User: The target is an HTH hxlR-type domain-containing protein from Bacillota.

Target sequence: MLASHLKVGIGPPQRLEELKNMKKNEPMTICPCAITIAMLSSKWKILIIRELLKGTCRYRDLREQVFGVSQKMLTQSLKELEADGLVARRVYPEVPPRVEYSLTDDGNSLRPVIQVLDAWGAHYVVEKEPDYVATRLTSTRQKIVG

Starting binder: MSEETRLAMALLAQAIRDVRRDPDNIDANRDVVTLAFILAVRGAKTEEADRVLQDAMEIVARQVPVVAGFLRRAYDSR

A model of the two together, with the target as the first chain:
Amino acid sequence: MLASHLKVGIGPPQRLEELKNMKKNEPMTICPCAITIAMLSSKWKILIIRELLKGTCRYRDLREQVFGVSQKMLTQSLKELEADGLVARRVYPEVPPRVEYSLTDDGNSLRPVIQVLDAWGAHYVVEKEPDYVATRLTSTRQKIVG
Amino acid sequence: MSEETRLAMALLAQAIRDVRRDPDNIDANRDVVTLAFILAVRGAKTEEADRVLQDAMEIVARQVPVVAGFLRRAYDSR
Repeated sequence: MLASHLKVGIGPPQRLEELKNMKKNEPMTICPCAITIAMLSSKWKILIIRELLKGTCRYRDLREQVFGVSQKMLTQSLKELEADGLVARRVYPEVPPRVEYSLTDDGNSLRPVIQVLDAWGAHYVVEKEPDYVATRLTSTRQKIVG
Repeated sequence: MSEETRLAMALLAQAIRDVRRDPDNIDANRDVVTLAFILAVRGAKTEEADRVLQDAMEIVARQVPVVAGFLRRAYDSR
């Protein structure tokens, strides 16, 4: 029995099983917010979804707009978002080929969640850090900084 | 009450119009909240600022009610 248990290995299958187990509607005392957190497990995923809520993006657009993301992390995050059914990838047969990313219906349904995260974070920073001008919180940050 | 306060009011008014035009505009919604809190916490108390803030509070109550009470408290503390 322990030997068959150990044959499962540790790696990619372990991660997929964890996601499947969290997505199963079994009788467990799990806070529903933990399901949401599991789907959005890195800050890169939240930021990518936020950009895609503005419209379809090419890989380069996401690379430029998601501040600080490496190519490795962006590629991995997009693959995971696609595998979780939140992002769709489309290849246009141009020369060179054009690849676009967009949100699925499930991905788009996260809009109110992202809006709440934005709103609470903005409230917290402005209230708790009066000298912290939210230069990175608005689209026109340079004009607000005194 | 500097040019910066006047600019913040103008940008807030613009963000309010953008949300009214497209309630799903995620950047405009963020800007309404951010600029409203900046104006309420740090802005000069003027009739014009209060008018723009009242419009902003209406939008926040509809779009992101979770922070509406915080914004009202900041407004009332002016």

All structures and binding effects discussed here are computed predictions, not measurements.

The first step is Arg42Trp, in binder helix 2, where arginine only grazes target Pro130 and Val133. Is the variant a stronger or weaker binder than the start?

Advisor: Neither: it is predicted to be about on par, so the start remains the baseline. Tryptophan hydrogen-bonds to target Asp131 and rests on Ala134, while binder Val41 reaches target Pro130, all without evident benefit.

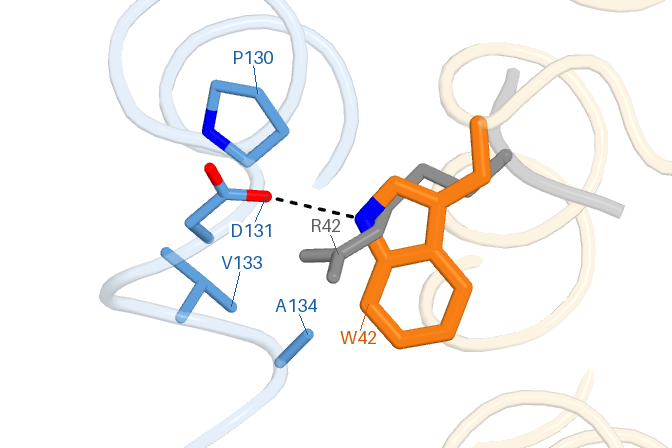
Arg42Trp near target Pro130, Asp131, Val133 and Ala134, with the old side chain gray, the new one orange and target residues blue. Here and below, any dashes link polar atoms that lie close in one sampled model; the discussion ignores those that don't recur across predictions.

User: Binder Asp24, in a loop, lies against target Arg111 and forms a backbone hydrogen bond to it. Predict the consequence of Asp24Gln for target engagement.

Advisor: No real change is expected. Glutamine keeps those contacts, and binder Ile26 picks up target Arg50. A bond made through the backbone probably depends little on the side chain.

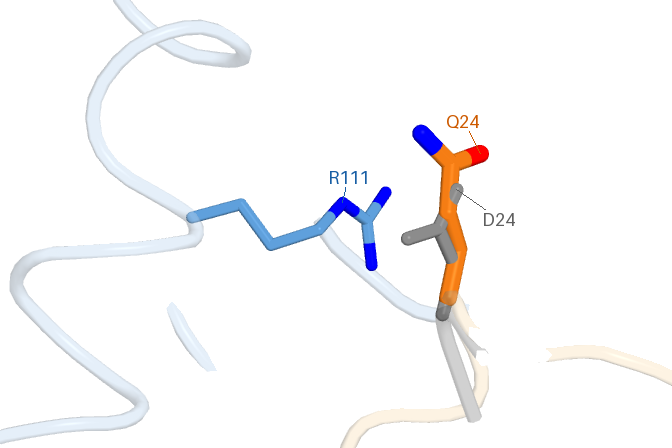
Asp24Gln beside target Arg111.

User: Binder Phe70, in helix 4, leans on target His123. What's the verdict on Phe70Asn?

Advisor: Indifferent: predicted binding holds steady. Asparagine still touches target His123 and adds a hydrogen bond to it, which may offset losing the aromatic ring.

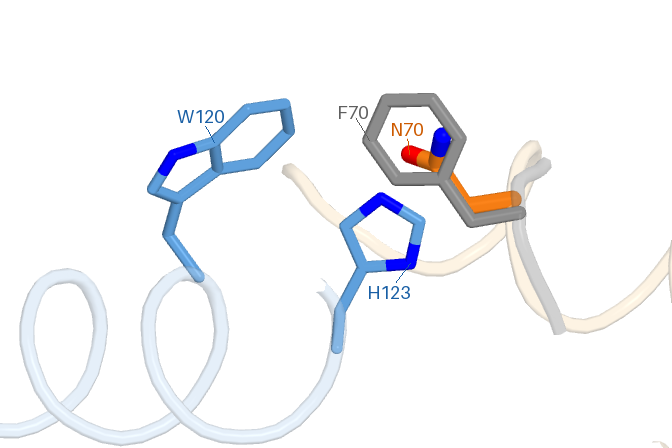
Phe70Asn with target Trp120 and His123.

User: Binder Asp27, in helix 2, forms salt bridges with target Arg50 and Lys54. Does Asp27Tyr make a better or worse binder?

Advisor: A far worse one, by prediction. The model finds no reliable bound arrangement, so the new contacts are unknown. A bulky, neutral ring probably cannot replace a carboxylate at this positively charged patch.

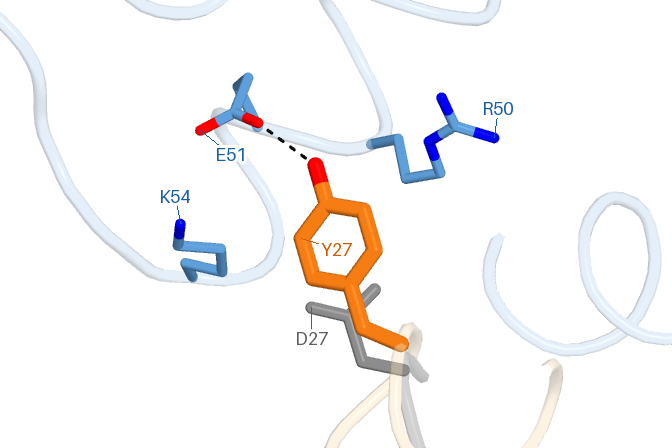
Asp27Tyr with target Arg50, Glu51 and Lys54.

User: Back to binder Arg42 and its faint contact with target Pro130 and Val133. What's Arg42Leu likely to do to binding?

Advisor: Enhance it, the prediction says, and this variant becomes the baseline. Leucine itself only brushes target Val133 and Leu137, but binder Ile26, Thr34 and Ile38 gain contacts with target Arg50, Tyr132 and Arg136, respectively. Helix 2 may settle more closely. Removing the charge seems insufficient, since tryptophan does that too.

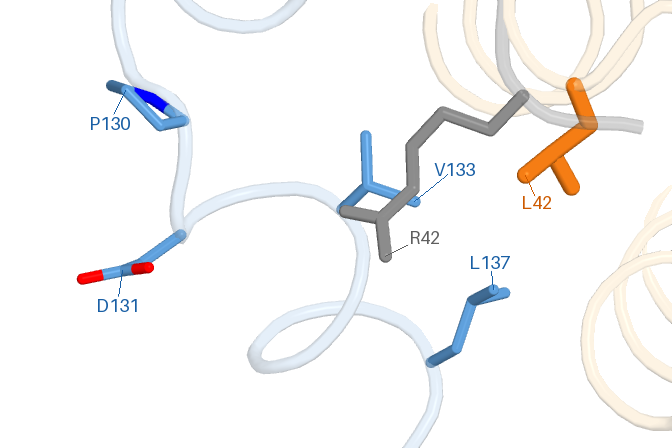
Arg42Leu near target Pro130, Asp131, Val133 and Leu137.

User: Binder Leu11, in helix 1, now skims target Arg136 and Leu137, while binder Asp27 keeps its salt bridges. True or false: Leu11Ile with Asp27Ala would outperform the baseline.

Advisor: False: it is predicted to underperform badly, with no dependable placement on the target. Losing the salt bridges is a plausible cause, as with Asp27Tyr, though this step cannot separate the mutations.

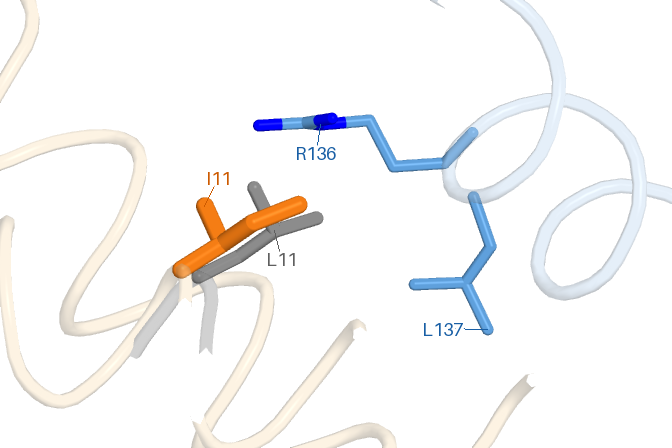
Leu11Ile near target Arg136 and Leu137, with the variant overlaid on the earlier design's pose.

User: Binder Thr34, in helix 2, touches target Tyr132. Is Thr34Glu stronger or weaker than the baseline?

Advisor: Stronger in the prediction, so it joins Arg42Leu in the baseline. Glutamate fits against target Ala122, Tyr132 and Arg136, hydrogen-bonding to the tyrosine and forming a salt bridge with the arginine. Its reach and charge probably explain the gain, even as binder Arg30 loses its packing against target Arg50.

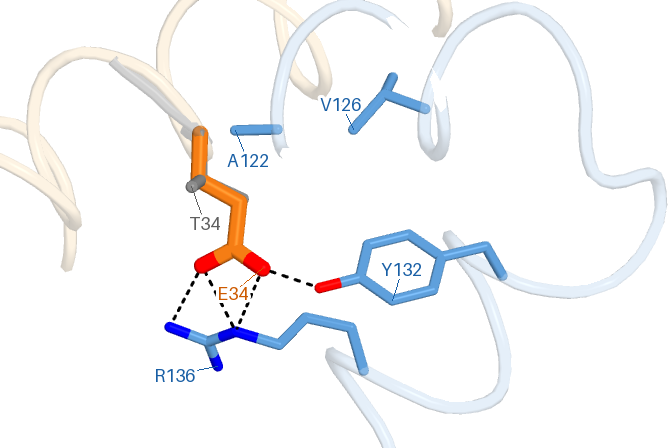
Thr34Glu among target Ala122, Val126, Tyr132 and Arg136.

User: Binder Leu11 now meets target Thr140, and binder Phe37, in helix 2, covers target His123, Val126 and Glu127. Predict how Leu11Asn with Phe37Lys affects engagement.

Advisor: Much weaker engagement is expected, and no trustworthy complex emerges. Making both hydrophobic side chains polar probably removes useful packing, but neither mutation can be blamed individually.

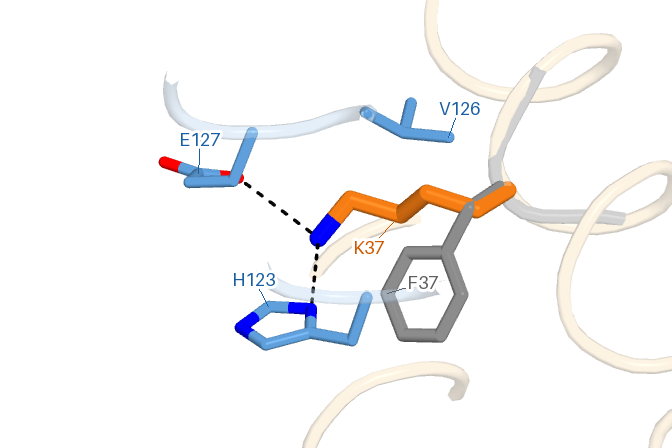
Phe37Lys with target His123, Val126 and Glu127.

User: Binder Val66, in helix 4, sits against target Val116. What's the verdict on Val66Trp?

Advisor: Unfavorable: weaker predicted binding. Tryptophan keeps target Val116 and reaches Trp120, but binder Phe37 loses target Glu127 and binder Val64 loses target Gln115. The large ring may shift its neighbors.

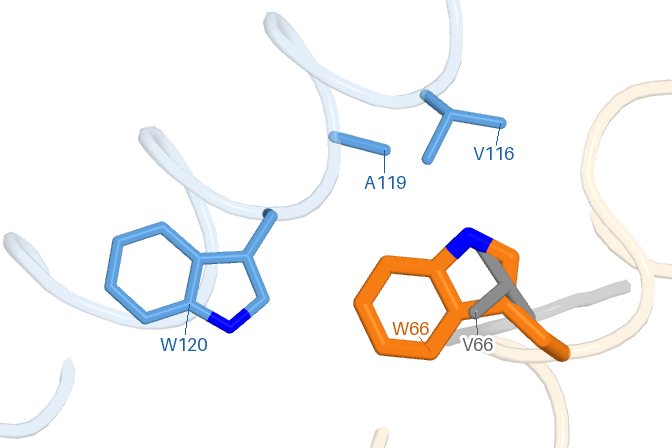
Val66Trp near target Val116, Ala119 and Trp120.

User: Binder Arg30, in helix 2, contacts target Asp118 and lies near the like charge of target Arg50. Does Arg30Gln give a better or worse binder?

Advisor: A worse one, as modelled. Glutamine hydrogen-bonds to target Arg50 and still touches Asp118, while binder Phe37 loses target Glu127. Weaker attraction to the aspartate may outweigh any relief from repulsion.

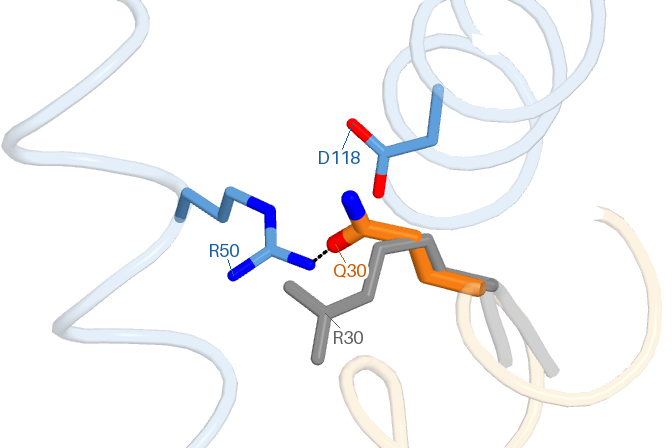
Arg30Gln with target Arg50 and Asp118.

User: Binder Asp24 still lies against target Arg111. What's Asp24Leu likely to do?

Advisor: Likely nothing to predicted binding. Leucine preserves the packing and backbone hydrogen bond, suggesting this position needs no polar side chain.

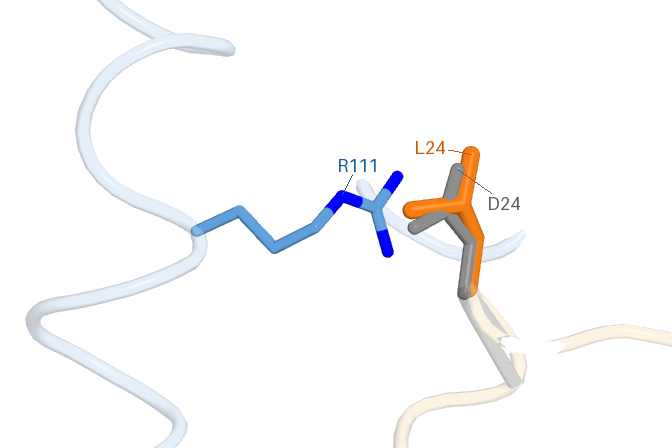
Asp24Leu beside target Arg111.

User: True or false: Arg30His, replacing the binder arginine beside target Asp118 and Arg50, would outperform the baseline.

Advisor: False: the two are predicted to tie. Histidine touches target Asp118 and hydrogen-bonds to it, a bond glutamine lacks. This fits the idea that the position benefits from a favorable polar interaction with that aspartate.

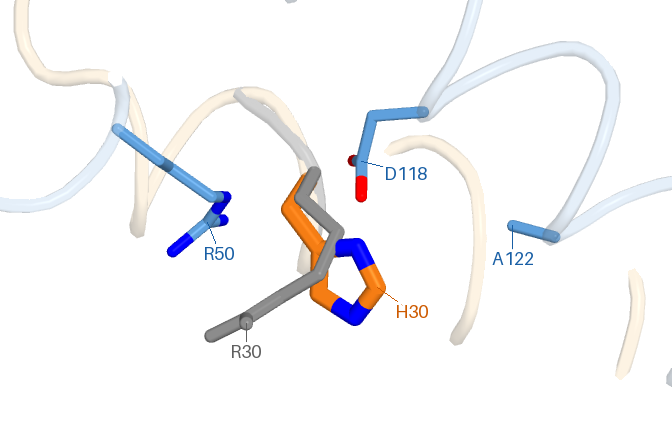
Arg30His near target Arg50, Asp118 and Ala122.

User: Binder Val67, in helix 4, rests on target Ala119. Is Val67Trp stronger or weaker?

Advisor: Neither: computed binding is comparable. Tryptophan spans target Ala119, Trp120 and His123. However, binder Val64 trades target Ala119 for Val116, binder Val66 loses target Val116, and binder Phe37 loses target Glu127. The gains and losses may cancel.

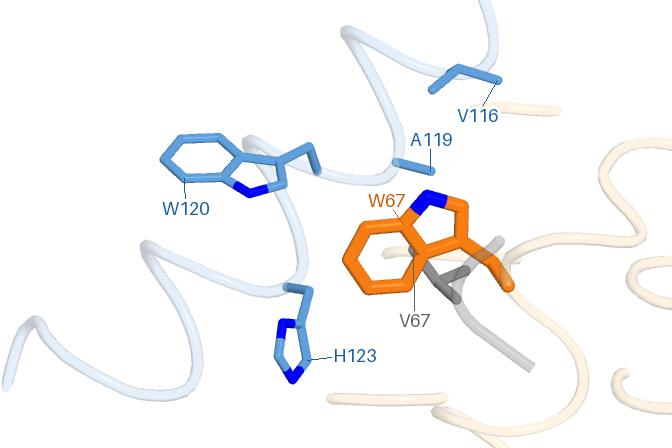
Val67Trp with target Val116, Ala119, Trp120 and His123.

User: Binder Glu3, in helix 1, scarcely reaches target Arg141, and binder Val41, in helix 2, grazes target Val126. Predict the consequence of Glu3Trp with Val41Lys.

Advisor: Stronger engagement is expected, and both mutations enter the baseline. Tryptophan lies against target Leu137 and Arg141, and lysine hydrogen-bonds to the backbone of target Val126. Binder Phe37 and Ile38 lose target Glu127 and Arg136, respectively. Firming up marginal contacts probably helps, though each mutation's share is unknown.

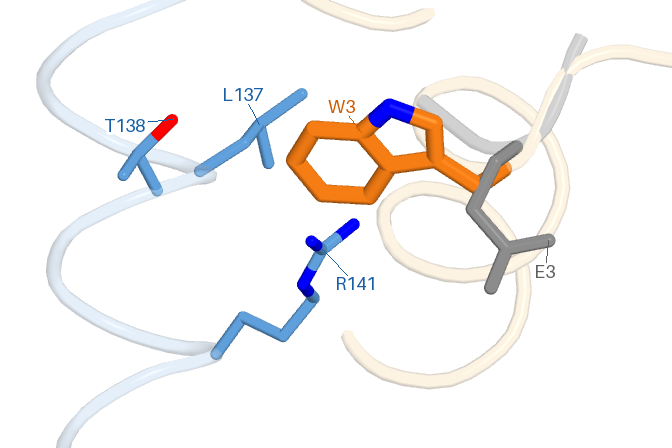
Glu3Trp near target Leu137, Thr138 and Arg141.

User: What's the verdict on Asp24Lys, which reverses the binder's charge next to target Arg111?

Advisor: Indifferent: no real change is predicted. The packing and backbone hydrogen bond persist, so even charge appears unimportant here.

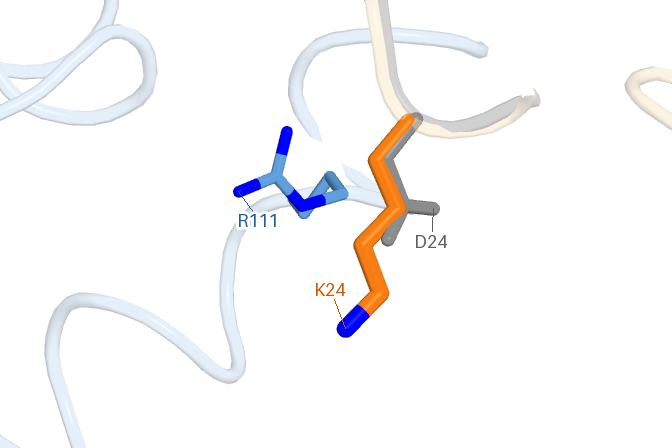
Asp24Lys beside target Arg111.

User: In binder helix 2, Ile26 nestles among target Arg50, Lys54, Ile114 and Gln115, while binder Asp31 just brushes target Arg136. Does Ile26Asn with Asp31Glu make a better or worse binder?

Advisor: A far worse one, by prediction. Asparagine hydrogen-bonds to target Arg111 and Gln115, and glutamate forms a salt bridge with target Arg136. But the isoleucine's packing disappears, as does the bridge from binder Asp27 to target Arg50. The new polar bonds probably cannot repay those losses, although neither mutation is assessed alone.

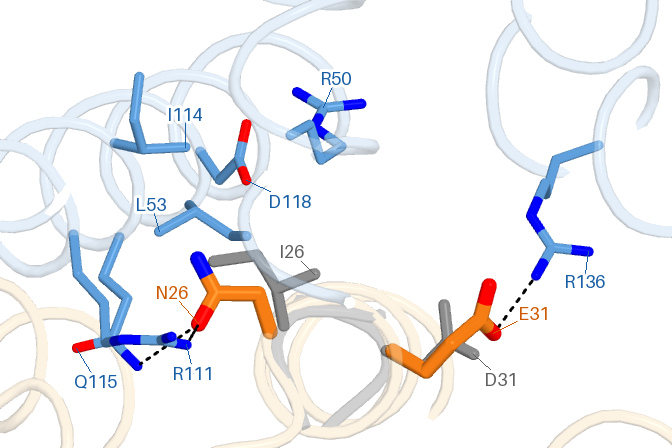
Ile26Asn and Asp31Glu with target Arg50, Leu53, Arg111, Ile114, Gln115, Asp118 and Arg136.

User: Binder Phe37 touches target His123 and Val126, and neighboring binder Ile38 touches target Val126 and Val133. What's Phe37Leu with Ile38Tyr likely to do to binding?

Advisor: Diminish it, according to the model. Leucine contacts target Ala122, His123 and Val126, and tyrosine meets target Val133 and Leu137. Binder Trp3, Val64 and Phe70 gain contacts, but binder Glu4 loses target Leu137, and binder Glu34 loses its packing and hydrogen bond with target Tyr132. Together, the mutations may disturb the fit around that glutamate.

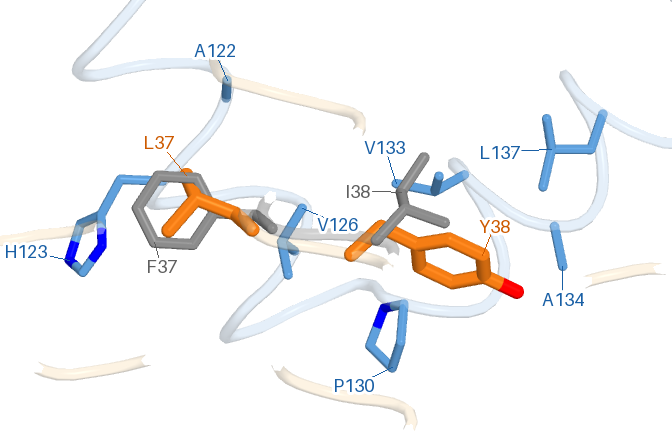
Phe37Leu and Ile38Tyr near target Ala122, His123, Val126, Val133 and Leu137.

User: Binder Glu34 touches target Ala122 and bonds with Tyr132 and Arg136. True or false: Glu34Phe would outperform the baseline.

Advisor: False: it is predicted to fall far short. Phenylalanine touches the same residues plus target Val125 and Val126, but the hydrogen bond and salt bridge vanish. Binder Leu11 also loses target Thr140, and binder Ile38 and Lys41 lose their interactions with target Val126. Hydrophobic bulk appears a poor substitute for matched polar chemistry here.

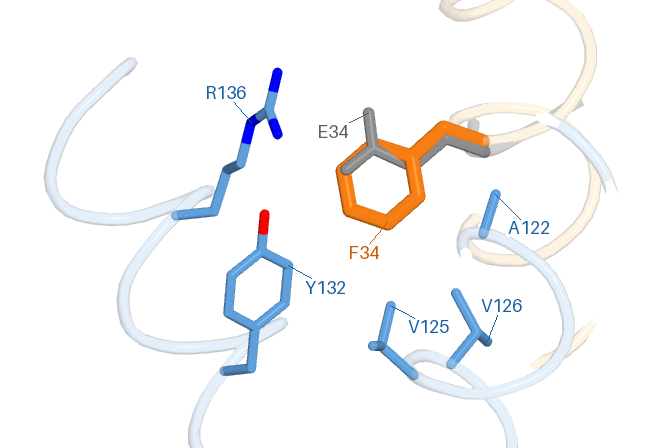
Glu34Phe among target Ala122, Val125, Val126, Tyr132 and Arg136.

User: Which design is best overall, and what does this target want from a binder?

Advisor: The best carries Glu3Trp, Thr34Glu, Val41Lys and Arg42Leu. It is predicted to bind far better than the start, with a confidently modelled interface.

Final binder: MSWETRLAMALLAQAIRDVRRDPDNIDANRDVVELAFILAKLGAKTEEADRVLQDAMEIVARQVPVVAGFLRRAYDSR

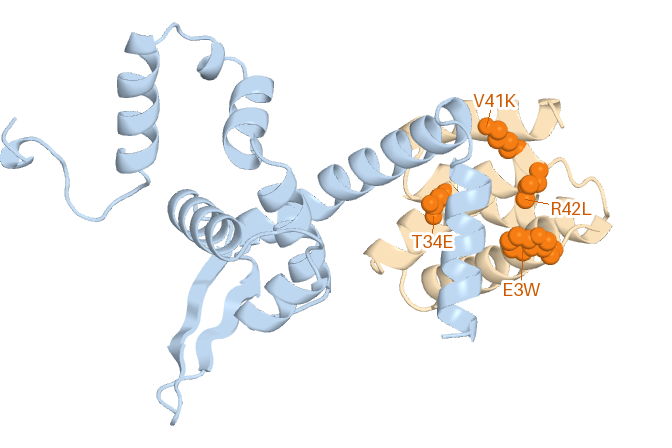
The final complex, with the target pale blue, the binder pale orange and side chains that differ from the start as orange spheres.

The predictions favor an interface centered on binder helix 2, with carboxylates at position 27, facing target Arg50 and Lys54, and position 34, facing target Tyr132 and Arg136. They also favor hydrophobic packing from binder Ile26, Phe37 and Ile38, though that evidence comes from paired mutations. Binder position 30 suits arginine or histidine beside target Asp118, and position 42 does best with leucine. Binder Trp3 and Lys41 help as a pair, the ring against target Leu137 and Arg141 and the lysine at the backbone of target Val126.

Binder position 24 tolerates varied side chains, while 67 accepts tryptophan and 70 asparagine, all without predicted gain. The predictions argue against removing either key carboxylate, making the hydrophobic contacts at binder positions 26 and 37 polar, or placing glutamine at 30 or tryptophan at 66.